# Side-chain replacements in a minibinder against isocitrate dehydrogenase kinase/phosphatase

The target was the bifunctional isocitrate dehydrogenase kinase/phosphatase of a Saprospirales bacterium, possibly a single domain of it.

Target sequence: MFGKAVFDQYLEQFPAILISREELPNLYMWDAQQHFAQIWDIERLDFDAMYAESLHSTISNRLWTGVDYHPKESMISFLRYEKEFIRSMFRDLFNEAKDLQMRISRFIFHCDELGKQIKKKEPKFLHHYHDEQIVMAYLALHDPQRYVFIDITSFRKAMEAMQARNIPEYITIESYTKLMRIIQKFILTDPSLANGYRTLFPNPKLYVGGSMLIALDFVQSAK

Starting minibinder sequence: MLKEYLEKDLSPEENKKFFEELLKKSPEFRKVVKEFSDNPDAVDKPKSPELDFILLNFYFYQMYR

Structure prediction before any mutation:
């Protein structure tokens, strides 16, 4: 559990810490959100090209690539064969009228089934790489006021730095998202925050007020 | 009850007892918890900073359950 006095101290310090920095916190995530918002159009006839373009930026590529980690390329492979089904998968994922955990579970289940089917056509296909972290990345891009990229390591370090008592060994994505949503509410009360972000960004339009990335930047600064 | 919570540095066991009593005694807290559990956007509804902090620690406490 958080102590009120220490929690308030970290909240109060954050705007000054942000303004004093020479480097942009999470620039690649902020860039990814703005780029996605400009390009993503679920009704676009060439959905496969739309998907690829909405996730492509020179700054944000580190979200989608790593050693033996290719979630974007695996989805592009699926889109060659099942474009309209995948469009419906994203409609379901982004449907806020439905339970979040069920939407995530269905999306991953369909990725698993697509992986089995595509091996018949592309025997070299190994993995789709779509776990809860990647599915939450789609949600964070599509609805940045509700969802944030997953960084449990930084969240745990922030709880330790704030001297929170009895930090659990395992933190679920549901708990992380709920706690970060409440933290966001506490942070958004400071009017100087927007100016700090616009000063740090190479393009001031990268700042979107109410983005959950504000809570992530706070958590990463609390270490 | 709420302001006393903010002034104290409770142990994990004391926090458990506090939240169990709060759920039992406060229909208002039960409503807030249910609304936020059903829809995270309910957090944006006007509430006191005291209640928002207690809600934060309640969901922190829920991670043990």
């Amino acid at each position: 559990m958080f102590g009120k006095a220490v929690f308030d101290q970290y909240l109060e310090q954050f705007p000054a810490i942000l303004i004093s920095r020479e480097e942009l916190p999470n620039l690649y995530m902020w860039d990814a959100q703005q780029h996605f918002a400009q390009i993503w159009d679920i009704e676009r006839l060439d959905f496969d090209a739309m998907y690829a373009e909405s996730l492509h930026s020179t700054i944000s590529n580190r979200l989608w690539t790593g050693v033996d980690y290719h979630p974007k390329e695996s989805m592009i492979s699926f889109l060659r064969y099942e474009k309209e089904f995948i469009r419906s998968m994203f409609r379901d994922l982004f449907n806020e009228a439905k339970d979040l955990q069920m939407r995530i579970s269905r999306f991953i289940f369909h990725c698993d089934e697509l992986g089995k089917q595509i091996k018949k056509k592309e025997p070299k296909f190994l993995h789709h790489y779509h776990d809860e972290q990647i599915v939450m990345a789609y949600l964070a891009l599509h609805d940045p006021q509700r969802y944030v990229f997953i960084d449990i390591t930084s969240f745990r370090k922030a709880m330790e730095a704030m001297q929170a008592r009895n930090i659990p060994e395992y933190i679920t994505i549901e708990s992380y998202t709920k706690l970060m949503r409440i933290i966001q509410k506490f942070i958004l009360t400071d009017p100087s925050l927007a100016n700090g972000y616009r000063t740090l960004f190479p393009n001031p339009k990268l700042y979107v007020g109410g983005s959950m990335l504000i809570a992530l930047d706070f958590v990463q600064s609390a270490k | 009850m709420l302001k006393e919570y903010l002034e104290k540095d409770l142990s994990p066991e004391e926090n458990k007892k506090f939240f169990e009593e709060l759920l039992k005694k406060s229909p208002e807290f039960r409503k807030v918890v249910k609304e936020f559990s059903d829809n995270p956007d309910a957090v944006d509804k006007p509430k006191s900073p005291e209640l928002d902090f207690i809600l934060l620690n309640f969901y922190f406490y829920q991670m043990y359950r």

All structures and binding outcomes described here were predicted computationally, and none was measured.

## Aromatic residues of helix 5 and the binder's first helix

The first mutant, F53E, replaced a helix 5 phenylalanine that lay against target Phe2, Gly3, Lys4 and Phe7. Compared with the starting sequence, which served as the working design, it showed a large loss of predicted affinity. No reliable binding arrangement emerged, probably because this largely nonpolar patch could not accommodate a buried carboxylate.

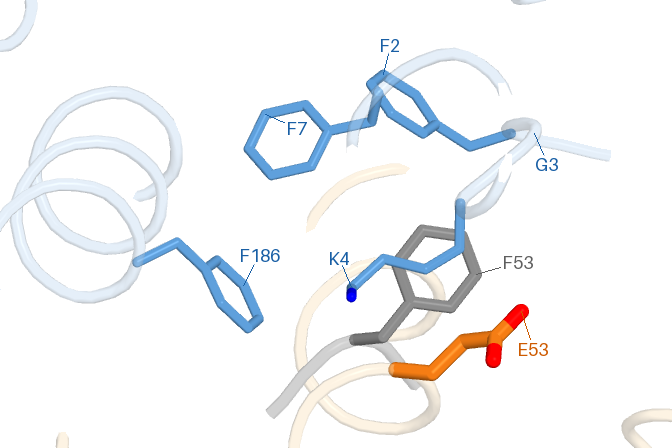
F53E beside target Phe2, Gly3, Lys4, Phe7 and Phe186, with the old side chain gray, the new one orange and target residues blue. Dashes in these pictures mark polar contacts in a single prediction; a bond that most other predictions lack is treated as absent in the text.

In helix 1, L6A shortened a leucine that rested on target Lys4. The replacement was predicted to be neutral for binding and was not retained. Alanine still touched Lys4, suggesting that leucine's bulk was dispensable.

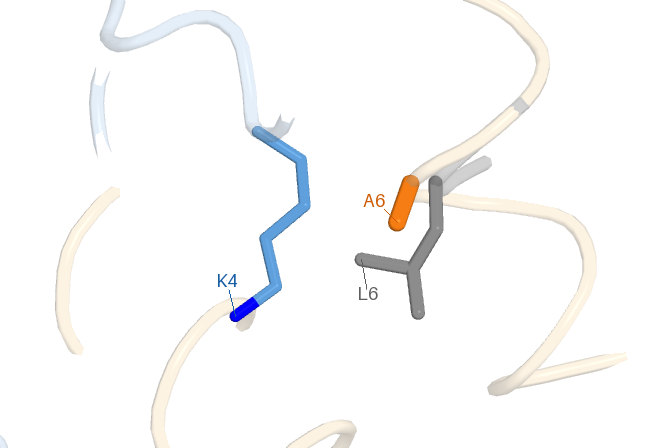
L6A beside target Lys4.

F60R put arginine in place of a helix 5 ring surrounded by target Met1, Phe2, Met159, Ala164 and Ile167. Our calculations indicated that it strongly disfavored complex formation. The binder could no longer be placed with confidence, presumably because this hydrophobic pocket offered little to offset desolvating a charge.

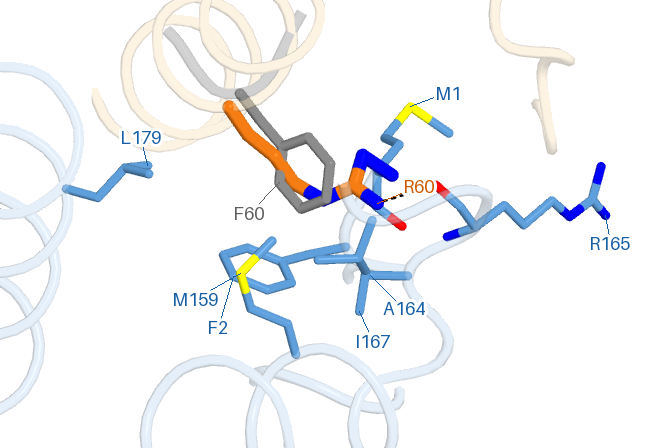
F60R among target Met1, Phe2, Met159, Ala164 and Ile167.

## The binder's first loop and the interface margins

L10E altered a loop residue whose backbone hydrogen-bonded to target Arg165. This form was predicted to perform worse than the working design. The backbone bond moved to target Asn166, while binder Leu6 left target Lys4 and binder Tyr64 lost a hydrogen bond to Asn166. The shifted pose may have cost more than new contacts elsewhere returned.

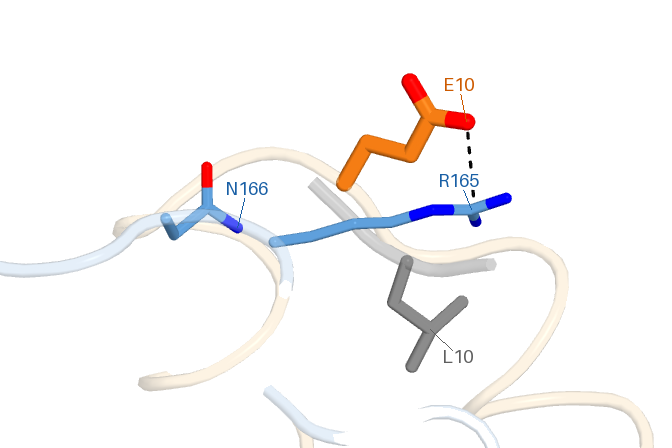
L10E near target Arg165 and Asn166, with the old binder superimposed on the new pose.

At the neighboring position, D9N neutralized an aspartate that formed a salt bridge with target Arg165. Relative to the working design, the mutant lost predicted affinity. Asparagine held Arg165 through packing and a backbone hydrogen bond, which apparently could not substitute for the charge pair.

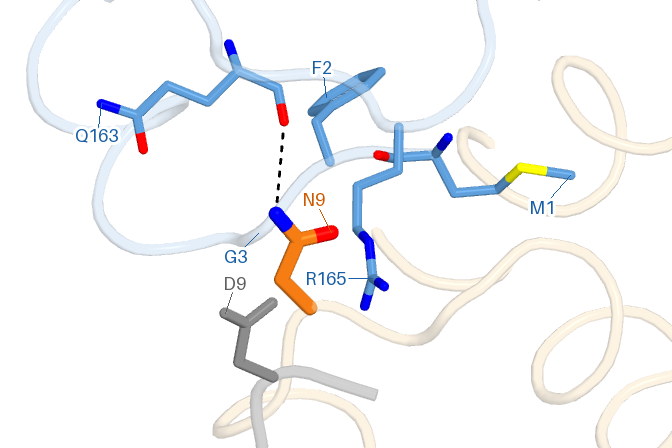
D9N with target Met1, Phe2, Gly3, Gln163 and Arg165.

L10D placed a shorter acid at the loop position whose backbone bonded to target Arg165. It was computed to be neutral for binding and was not kept. Aspartate touched target Met1, made a backbone bond to Asn166 and took over the Arg165 salt bridge from binder Asp9. One charge pair had seemingly been traded for another.

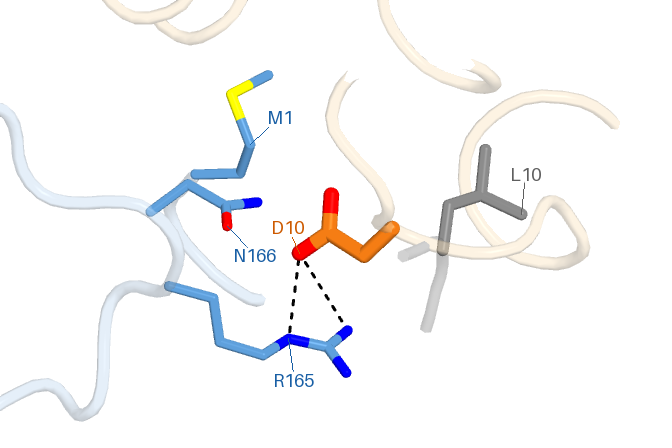
L10D with target Met1, Arg165 and Asn166.

In helix 5, P49Q replaced a proline that only grazed target Phe186. Our calculations indicated little effect on complex formation, and proline stayed. Glutamine remained at the fringe of target Phe186 and Thr189, probably too peripheral to matter. Binder Tyr64 lost a hydrogen bond to target Asn166 without evident penalty.

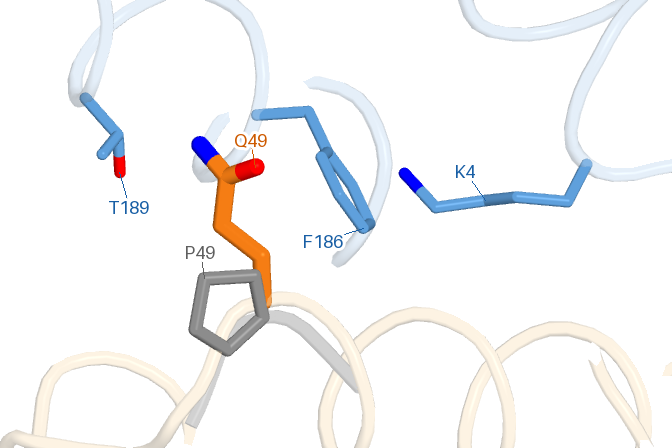
P49Q near target Lys4, Phe186 and Thr189.

L6E introduced an acid where the helix 1 leucine met target Lys4. In the predictions, this form performed worse than the working design. Glutamate lay against Lys4 without forming a salt bridge, so the cost of partly burying its charge may have gone unrepaid.

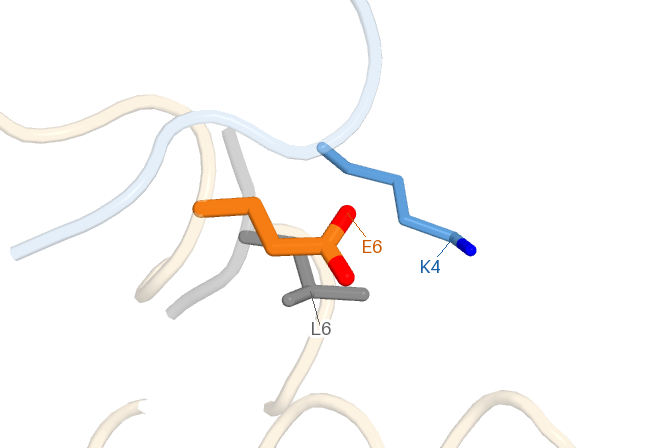
L6E beside target Lys4, with the old binder overlaid on the new pose.

L6K set a positive charge at the same contact with target Lys4. The binder carrying it showed a large loss of predicted affinity against the working design. The new lysine found no stable partner, and binder Leu10 lost its backbone bond to target Arg165. Repulsion may have contributed, although the glutamate result suggested that charge of either sign was unwelcome.

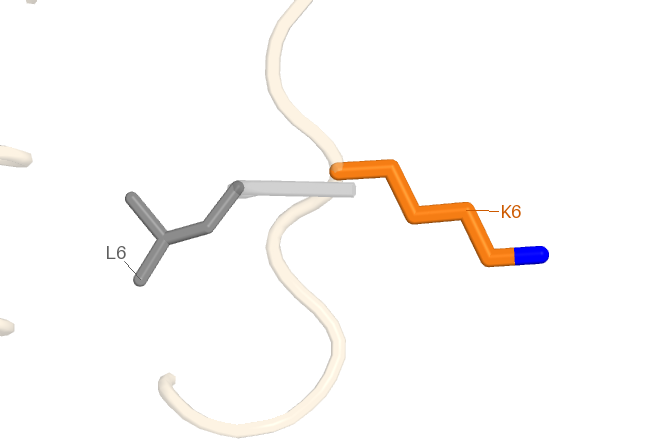
L6K with the old binder overlaid on the new pose and no target residue close enough to draw.

## Helix 5 and the adjoining surface of helix 3

Y64I replaced a tyrosine near the end of helix 5 that hydrogen-bonded to target Asn166 and packed against it and Pro168. The replacement was predicted to be favorable for binding, and this mutant became the working design. Isoleucine contacted target Met1 and Asn166 without hydrogen bonds. Compact nonpolar packing may have been worth more here than polar bonds for which water competes.

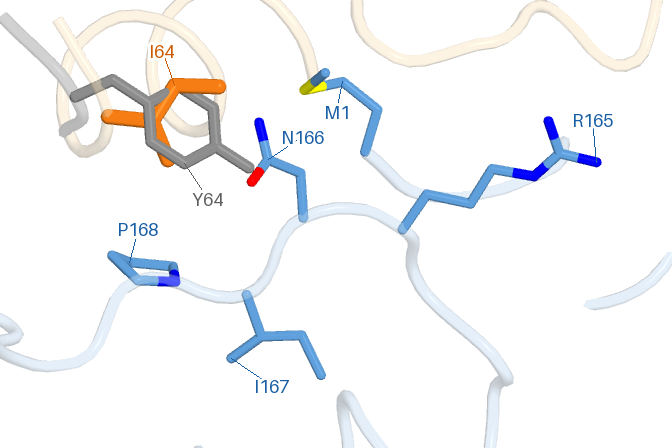
Y64I with target Met1, Asn166 and Pro168.

N57D charged a helix 5 asparagine that touched target Met1 and Phe2 and hydrogen-bonded to the Phe2 backbone. Our calculations indicated that it strongly disfavored complex formation. Aspartate bonded to the backbones of both residues but no longer packed against Phe2, and binder Phe53 lost contact with target Gly3. Burying a charge beside the hydrophobic core probably outweighed the added bonding.

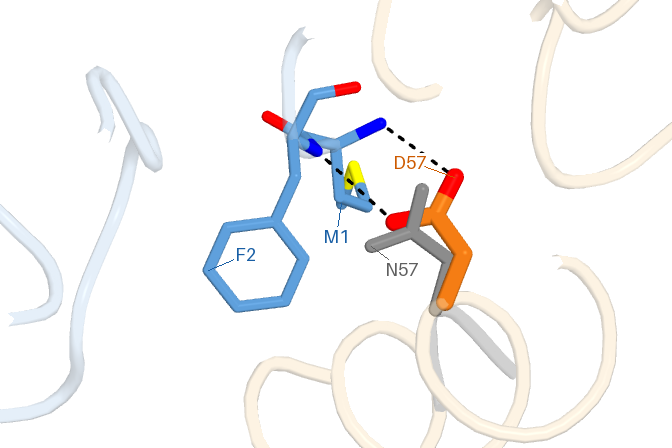
N57D beside target Met1 and Phe2.

In the same helix, L55T replaced a leucine resting on target Ile182. This form was predicted to perform far worse than the working design. Threonine scarcely reached Ile182, binder Val43 lost its packing against target Arg181 and Ile182, and binder Asp44 lost its salt bridge to Arg181. The small, polar, β-branched residue may have weakened helix 5 or its support of helix 4.

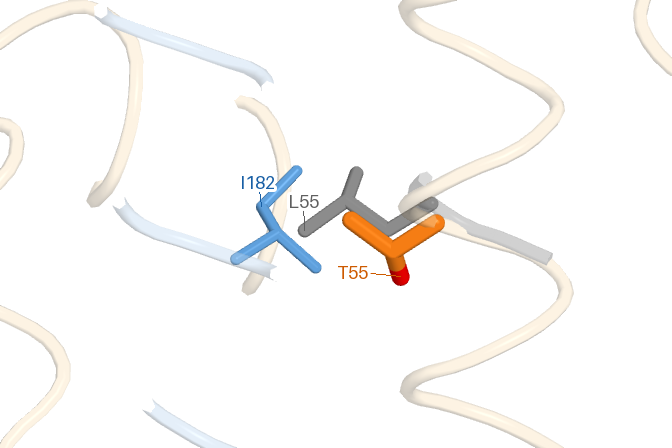
L55T beside target Ile182.

F36E exchanged a helix 3 phenylalanine, which lay against target Lys178 and Ile182, for glutamate. Compared with the working design, the mutant gained predicted affinity, and F36E+Y64I was carried forward. Glutamate only brushed Lys178, while binder Tyr59 took up contact with Ile182 and binder Leu55 relinquished it. An acid may have suited this basic surface, but the contacts did not clearly explain the gain.

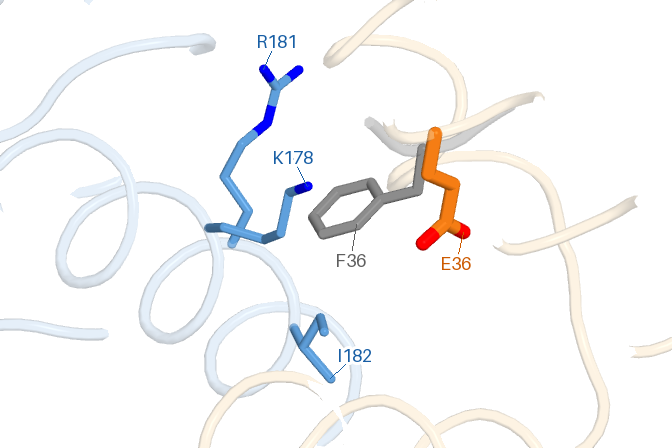
F36E near target Lys178, Arg181 and Ile182.

## Contacts near the two ends of the binder

D9W put tryptophan in place of the loop aspartate paired with target Arg165. It was predicted to be unfavorable for binding. Tryptophan spread across target Phe2, Gly3, Val6, Gln163 and Arg165 and hydrogen-bonded to Met1 and Arg165. As with asparagine, added contact apparently failed to compensate for the lost salt bridge.

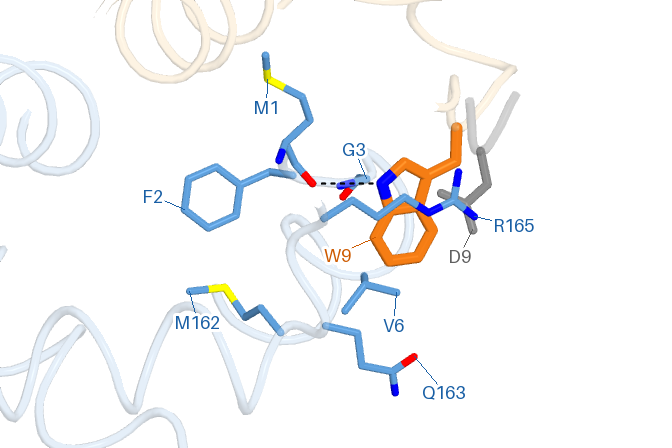
D9W among target Met1, Phe2, Gly3, Val6, Gln163 and Arg165.

L10Y enlarged the adjacent leucine, which by then made only glancing contact with target Arg165. Our calculations indicated that it was neutral toward complex formation, and leucine was retained. Tyrosine engaged Arg165 no more closely, so its ring probably had little to pack against.

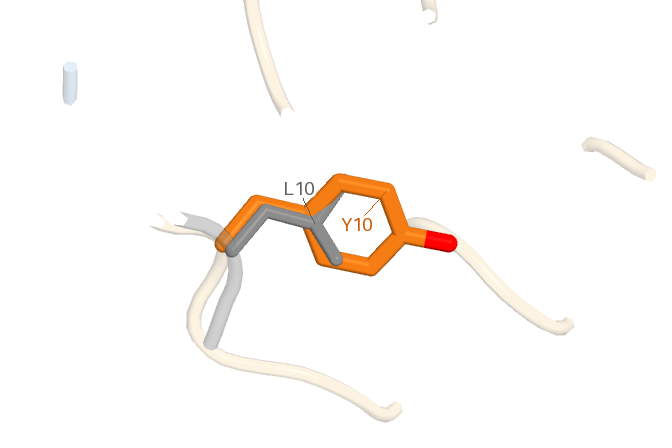
L10Y, with no target residue near enough to be drawn.

M63F replaced a helix 5 methionine lodged among target Pro168, Ile171, Ser175 and Leu179. The modelled mutant performed worse than the working design. Phenylalanine kept only Ser175 and Leu179, and binder Ile64 shifted from target Met1 to Pro168. A rigid ring seemed less able than methionine to follow this surface.

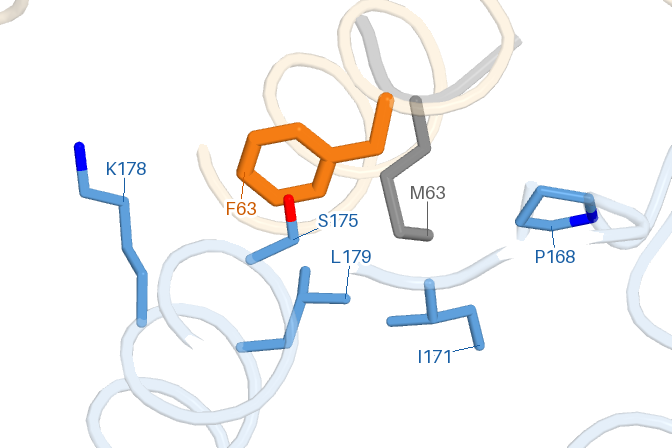
M63F among target Pro168, Ile171, Ser175, Lys178 and Leu179.

I64L altered the branching of the isoleucine touching target Met1 and Asn166. Predicted affinity was essentially unchanged from the working design, which kept isoleucine. Leucine preserved both contacts and added target Pro168, suggesting that either aliphatic shape would serve.

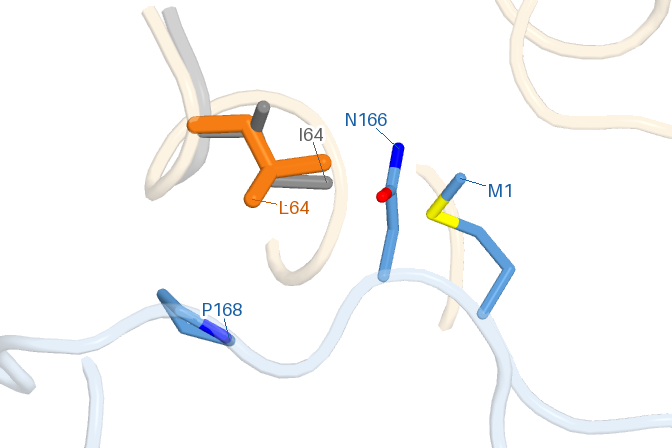
I64L with target Met1, Asn166 and Pro168.

L6D placed aspartate at the helix 1 contact with target Lys4. It was predicted to be strongly unfavorable for binding. Aspartate touched Lys4 and bonded to its backbone, but distant contacts rearranged: binder Asp41 lost its salt bridge to target Arg181, and binder Val43 its backbone bond to target Lys185. Charge again appeared poorly tolerated here, perhaps compounded by aspartate's low helix propensity.

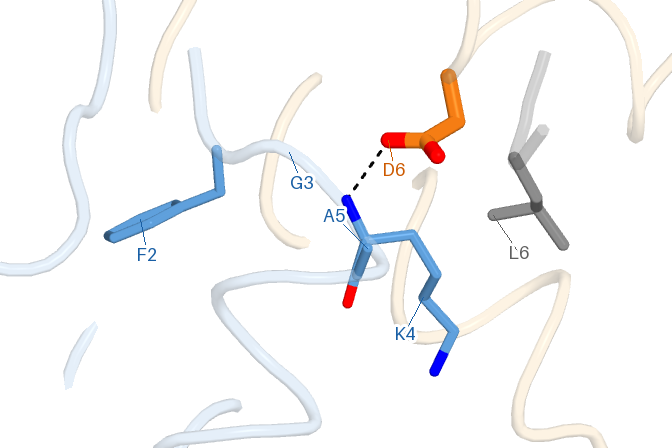
L6D near target Phe2, Gly3, Lys4 and Ala5.

## The interface as a whole

The best design overall was F36E+Y64I, which had a confidently modelled interface and was predicted to bind better than the starting minibinder.

Final sequence: MLKEYLEKDLSPEENKKFFEELLKKSPEFRKVVKEESDNPDAVDKPKSPELDFILLNFYFYQMIR

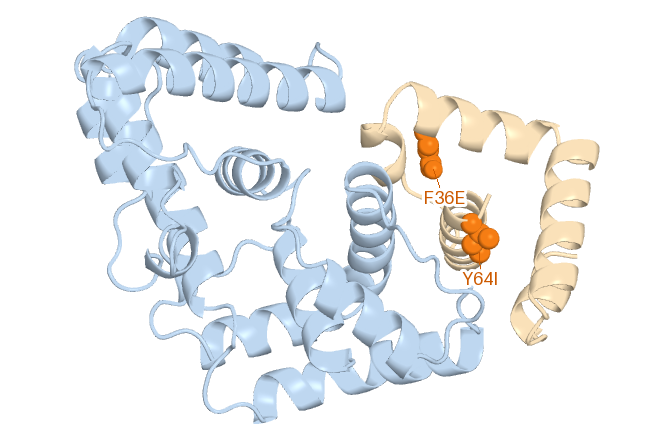
The final complex, with the target pale blue, the binder pale orange and the side chains of F36E+Y64I as orange spheres.

The predictions favored a hydrophobic face on binder helix 5: aromatic Phe53 and Phe60 around target Phe2, flexible Met63 beside target Ile171, and an aliphatic residue at position 64. Binder Leu56 and Tyr59 extended this face but were never varied. Neutral asparagine was preferred to aspartate at binder position 57, and leucine to threonine at 55.

Around that core, the predictions favored a loop acid paired with target Arg165, glutamate at binder position 36 near target Lys178, and uncharged leucine or alanine at binder position 6. Binder Asp41, Asp44 and Asp52, also untested, supplied salt bridges to the basic patch of target Arg146, Arg181 and Lys185. The calculations argued against charge at binder positions 6, 53, 57 and 60, a rigid ring at 63, and giving up the Arg165 salt bridge in exchange for more packing.